The target was a bacterial 3-dehydroquinate dehydratase, an enzyme that converts 3-dehydroquinate to 3-dehydroshikimate. Its site comprised an exposed β-strand and the helices on either side, a surface mixing hydrophobic, polar and charged side chains.

Target sequence: MTKKAHILLLNGPNLNLLGTREPEKYGHTTLTDIVNRLAGEAERLGVDFSHFQSNAEHALIDAVHQARGAVDFILINPAAFTHTSVALRDALLAVSIPFIEIHLSNVHAREPFRHHSYLSDIAVGVICGLGADGYDFALQAAVRRLQ

The binder was a 126-residue nanobody that began as: QVQLVETGGGLVQPGGSLRLSCTASGFTFSIYLERWVRQAPGKGLEWLSGITGLGDTTTYADSVKGRFTISRDNAKNTLYLQMNSLQPDDTAVYFCAAQPVLLTPSSFTLNFGAYWGQGTQVTVSS

The two are predicted to dock like this:
Amino acid sequence: MTKKAHILLLNGPNLNLLGTREPEKYGHTTLTDIVNRLAGEAERLGVDFSHFQSNAEHALIDAVHQARGAVDFILINPAAFTHTSVALRDALLAVSIPFIEIHLSNVHAREPFRHHSYLSDIAVGVICGLGADGYDFALQAAVRRLQ
Amino acid sequence: QVQLVETGGGLVQPGGSLRLSCTASGFTFSIYLERWVRQAPGKGLEWLSGITGLGDTTTYADSVKGRFTISRDNAKNTLYLQMNSLQPDDTAVYFCAAQPVLLTPSSFTLNFGAYWGQGTQVTVSS
Repeated sequence: MTKKAHILLLNGPNLNLLGTREPEKYGHTTLTDIVNRLAGEAERLGVDFSHFQSNAEHALIDAVHQARGAVDFILINPAAFTHTSVALRDALLAVSIPFIEIHLSNVHAREPFRHHSYLSDIAVGVICGLGADGYDFALQAAVRRLQ
Repeated sequence: QVQLVETGGGLVQPGGSLRLSCTASGFTFSIYLERWVRQAPGKGLEWLSGITGLGDTTTYADSVKGRFTISRDNAKNTLYLQMNSLQPDDTAVYFCAAQPVLLTPSSFTLNFGAYWGQGTQVTVSS
């Protein structure tokens, strides 16, 4: 069988509530809407696509570990773990899978504790402040880099 | 636990039509990306068509565009491939495959691979 490239989307804490809480800030697009849209675009682009969301740090770390040997590119919105998780950083370094860091909001326009990321300096790139469209841009960027 | 079963293959004359079905069990059908793939004798796998879980996006390989139509019925957990204007070079084993889009851990193990059916033979011959 010819193996297509596989892109994994990871979403951290509370993103399962997207579209139902604070819609004036984040819009009405749900995480399910984003995932279905990206799956359709991935099919048009000729790549495999999967998604995992957890509120648990250990679950995201384990998903990163299990991606080794199976996943060619990671798209990750780490949510709050962006600012707190050395463990998630070290997991991403250990598997050496390229990744793009995504944030819905412009974290640089928010509280000072959101200005630092444990992931940004090792990411391929960072997309922030573009709402749900940031996921679409990250997918396109990942596909281009895998070509 | 995930199971895919293809039916509807058979012998058909050139120019004829067949409708393949793929019945799924063991998962929530609407959260998978489904595909039809074929393997002609002595050849590798050829992707033919894909459809999203809600059915809102369909894609086709150039070799079948305009002749084949993918569809799904989520109430019946069934994927379809309508094949028209069949020619001898469409002779192959046809597989359905389901790519999990939403990964949910079962005992903390994630499956990044696709699930495959066993295949159904389509033969186009005079």

All structures and binding effects described here came from model predictions, and none was observed in an experiment. Residues are numbered sequentially along each chain, without an antibody numbering scheme. Every mutant was made from the template, meaning the best nanobody so far, and every mutation lay in one of its binding loops, CDR1 to CDR3.

The first mutant carried P100T, replacing a rigid CDR3 proline with a small polar residue. The starting design could not be placed reliably on the target, so the contacts of all its residues, P100 included, were unknown. Predicted binding was reduced. The mutant had no dependable placement either, leaving the loss unexplained.

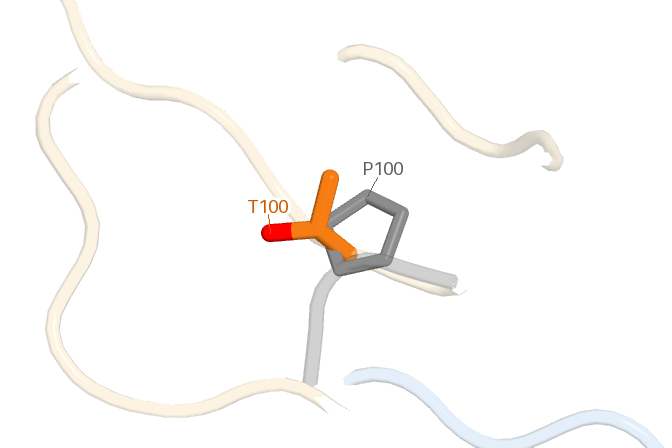
P100T, with the old side chain in gray and the new in orange; target residues, blue in these close-ups, were too distant to draw here. These views use one predicted model apiece and draw its polar contacts as dashes; the description keeps to bonds found in a majority of the models.

Next door, V101T exchanged one methyl group of a valine for a hydroxyl. This mutant underperformed in silico. Its position on the target was uncertain, though the similar shapes of the two side chains suggested that added polarity was the cost.

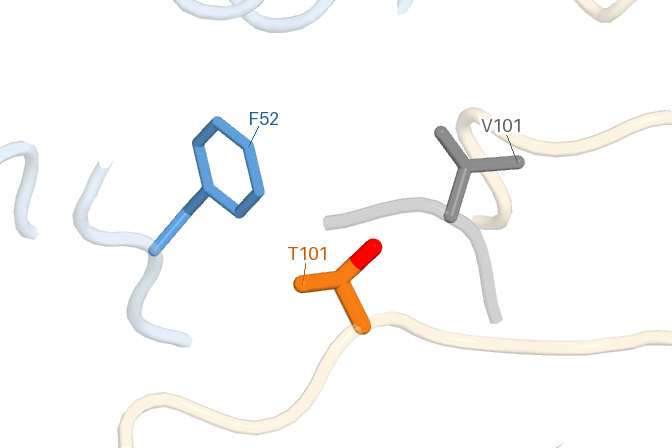
V101T beside target F52, with the old binder overlaid on the new pose.

R35F replaced a positively charged CDR1 arginine with an aromatic ring. Predicted binding fell, and there were no trustworthy contacts to show why.

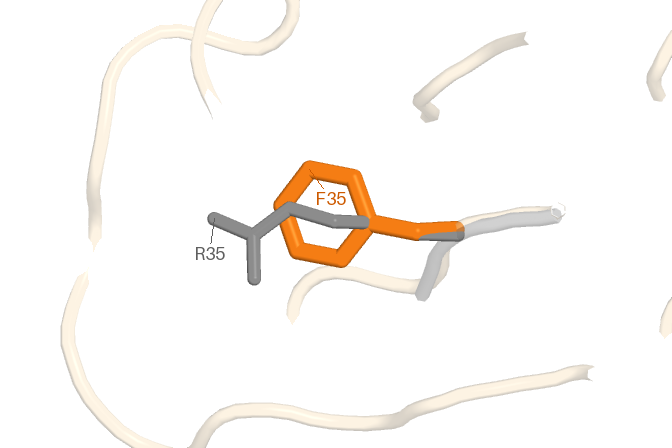
R35F, with the old binder overlaid on the new pose and no target residue near enough to draw.

F108H and L110W came together in CDR3, making one ring more polar and turning a leucine into a bulky tryptophan. The pair underperformed the template in silico. The binding geometry was unresolved, and the two effects could not be separated.

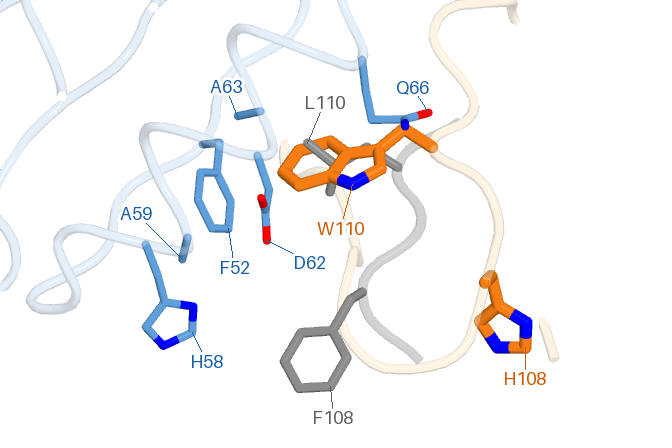
F108H and L110W with target F52, H58, A59, D62, A63 and Q66.

Another CDR3 pair, Q99H and L110V, put a ring in place of a flexible glutamine and shortened the leucine. The result was weaker predicted binding. With no reliable complex to inspect, neither mutation could be singled out.

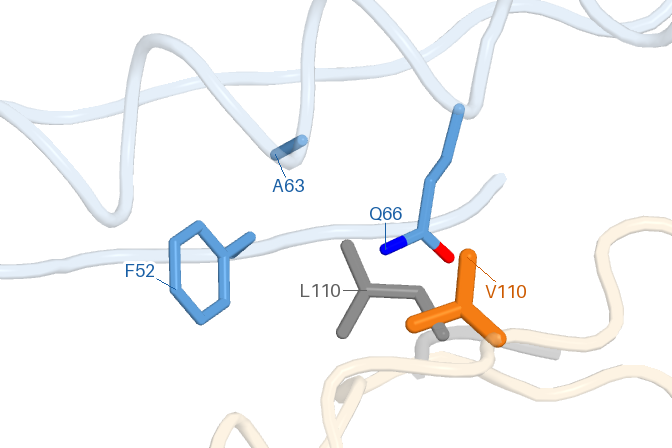
L110V with target F52, A63 and Q66.

R35W and L102T combined a large aromatic residue in CDR1 with a smaller, more polar one in CDR3. In silico, this mutant underperformed. Its placement was too doubtful to support an explanation.

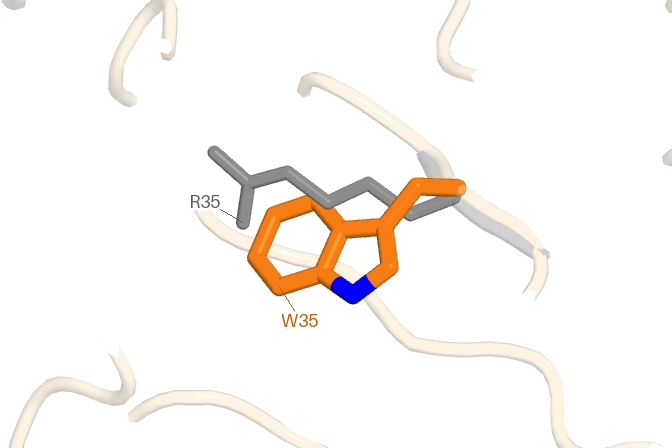
R35W, with the old binder overlaid on the new pose and no target residue within drawing range.

Q99M traded the CDR3 glutamine for a nonpolar side chain of similar length. Predicted binding was reduced. No contacts could be assigned, but the result hinted that length alone was not enough at this position.

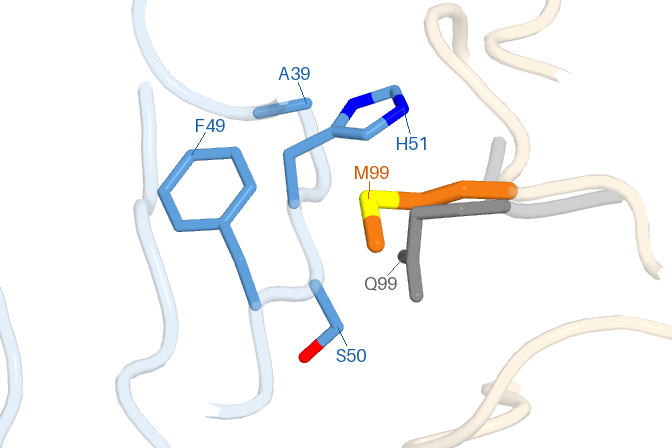
Q99M with target A39, F49, S50 and H51, the old binder overlaid on the new pose.

In CDR2, T57I kept threonine's branched shape while replacing its hydroxyl with an ethyl group. Predicted binding was greatly improved, and this mutant became the template. The nanobody now had a well-defined placement, with I57 just grazing target N36, R37 and G40. Such light contact hardly explained so large a gain, so isoleucine may have helped by settling the surrounding loop against the helix.

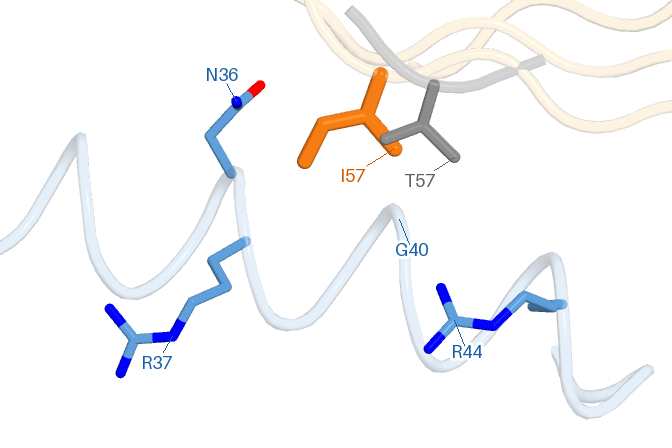
T57I with target N36, R37, G40 and R44.

L54N altered a CDR2 leucine that rested against target N36 and hydrogen-bonded to it through the backbone. The mutant underperformed the new template in silico. N54 only brushed that asparagine, the backbone bond was gone, and binder T52 lost its own hydrogen bond to the same residue. Leucine's packing probably held the loop where those bonds could form, a reminder that even a backbone bond can depend on a side chain.

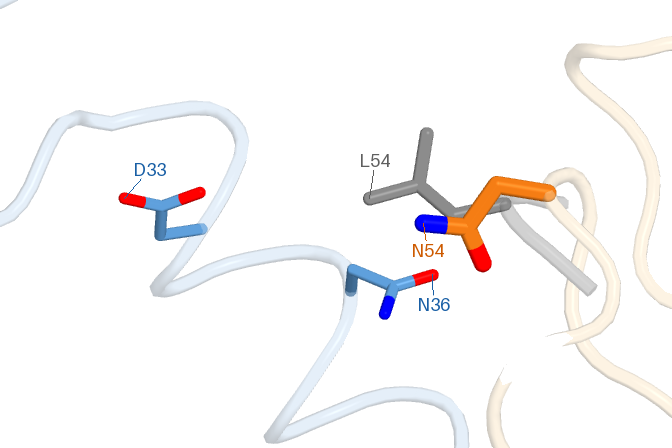
L54N with target D33 and N36.

Q99K introduced a positive charge where the glutamine lay against the negatively charged target D48. Predicted binding was sharply reduced. The lysine formed no salt bridge, instead hydrogen-bonding to target S50 and the backbone of target F49. Meanwhile, binder L33, L102 and P105 lost their packing against target A39, V35 and F52, respectively. Accommodating lysine seemingly shifted the binder, costing more than the new bonds returned.

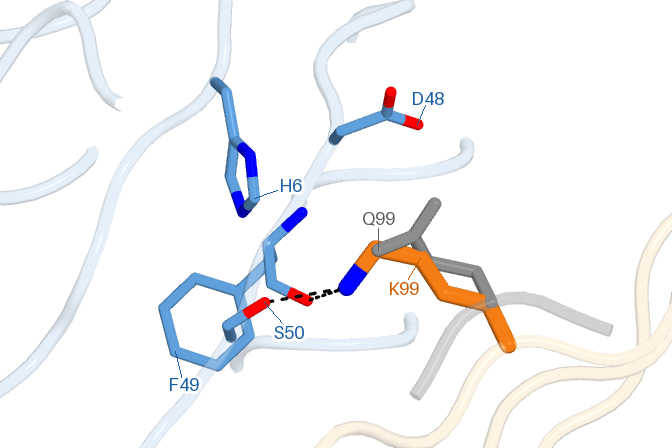
Q99K with target H6, D48, F49 and S50.

L54D and Q99L placed an acid at the position that engaged target N36, and a branched hydrophobic residue at the one touching target D48. This mutant underperformed by a wide margin in silico and could no longer be placed with confidence. Other substitutions at each position had already fared poorly alone, so either mutation, or both, could have been responsible.

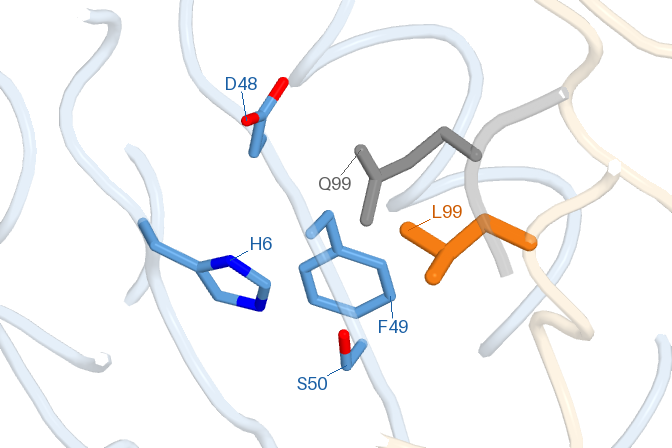
Q99L with target H6, D48, F49 and S50.

F108G removed a CDR3 ring from a residue that made only glancing contact with target Q66. Predicted binding improved, and the mutation joined T57I in the template. The backbone of G108 now hydrogen-bonded to that glutamine. The ring had apparently contributed little, and glycine's flexibility may have let the loop fit the surface better.

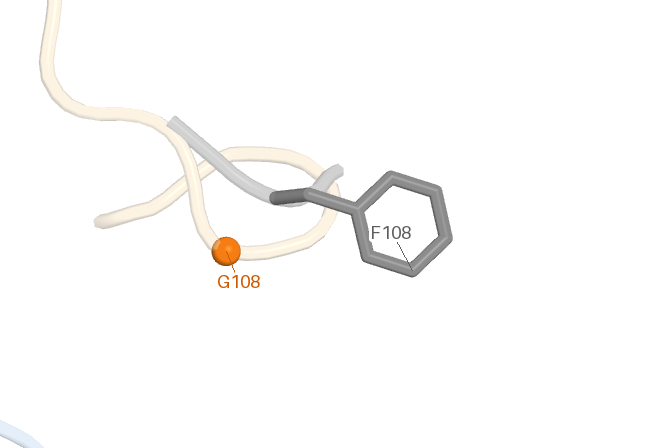
F108G, with no target residue close enough to draw.

I57T restored the original threonine where isoleucine now sat against target G40. The mutant heavily underperformed in silico, so isoleucine stayed. T57 still packed against the same glycine, but binder T52 and L54 lost their hydrogen bonds to target N36, and T52 also lost contact with target A39. This supported the inference that isoleucine acted by positioning the rest of CDR2.

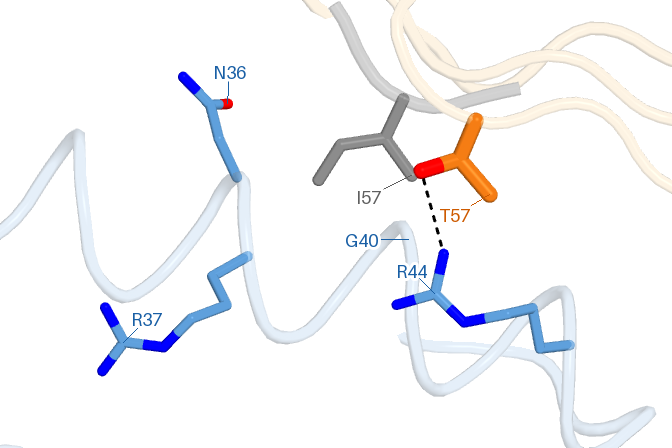
I57T with target N36, R37, G40 and R44.

L33R put a long, charged side chain in place of a CDR1 leucine nestled against target A39 and E43. A large drop in predicted binding followed, and the complex lost its defined arrangement. Despite the nearby target acids, arginine was probably too long or too polar for the space that leucine had filled.

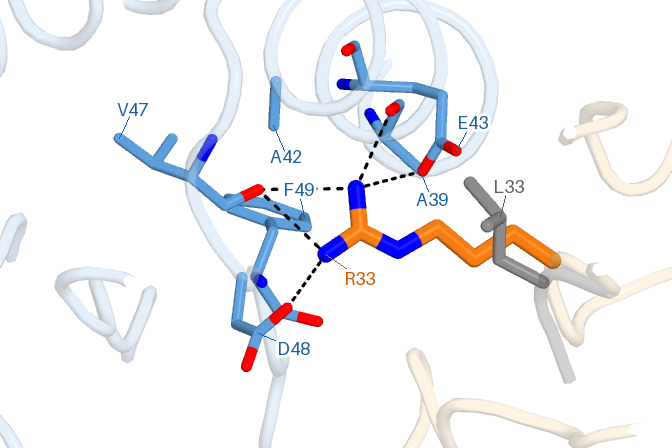
L33R with target A39, A42, E43, V47, D48 and F49.

G53L and T109G added a side chain in CDR2 and removed one in CDR3. Binder G53 had lightly touched target N36, and T109 had skimmed target Q66. The pair outperformed the template in silico, and both were kept. L53 packed against target N36 and made a backbone hydrogen bond to it, while G109 remained marginal and binder G108 lost its bond to target Q66. The closer fit around the asparagine was a plausible source of the gain, although neither mutation was tested alone.

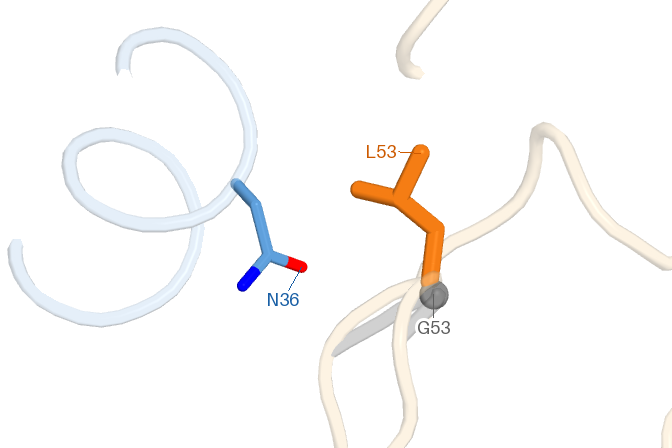
G53L with target N36.

That mutant was the best design overall. Carrying G53L, T57I, F108G and T109G, it far outperformed the starting nanobody in silico and had a confidently modelled interface.

Final sequence: QVQLVETGGGLVQPGGSLRLSCTASGFTFSIYLERWVRQAPGKGLEWLSGITLLGDITTYADSVKGRFTISRDNAKNTLYLQMNSLQPDDTAVYFCAAQPVLLTPSSGGLNFGAYWGQGTQVTVSS

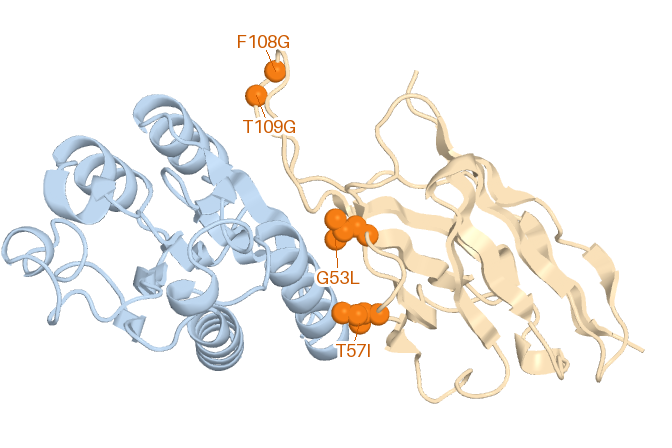
The whole final complex, with the target in pale blue, the binder in pale orange and the side chains that differ from the start as orange spheres.

Taken together, the predictions favored a CDR2 gathered around target N36, with hydrogen bonds from binder T52 and D56 and from the backbones of L53 and L54. Hydrophobic side chains appeared to support this polar network: isoleucine at 57 most clearly, leucine at 54, and possibly leucine at 53. Farther along the helix, binder L33 covered target A39 and E43, framework W47 hydrogen-bonded to target E43, and binder R35 formed salt bridges with target E43 and D48, despite the like charge of target K4 nearby.

Along the strand, the predictions favored a largely hydrophobic CDR3. Binder V101 and L103 paired backbone to backbone with target H51, L102 met target V35, and P105 and L110 lay against target F52. Binder F112 occupied a patch including target L8, A67, A70 and V71. Neutral, polar glutamine was preferred at binder position 99, while glycine suited 108 and was at least tolerated at 109. The changes to avoid, on this computed evidence, were polar replacements for binder L54, I57 or V101, an aromatic ring in place of R35, and positive charges at 33 or 99, however inviting the neighboring target acids looked.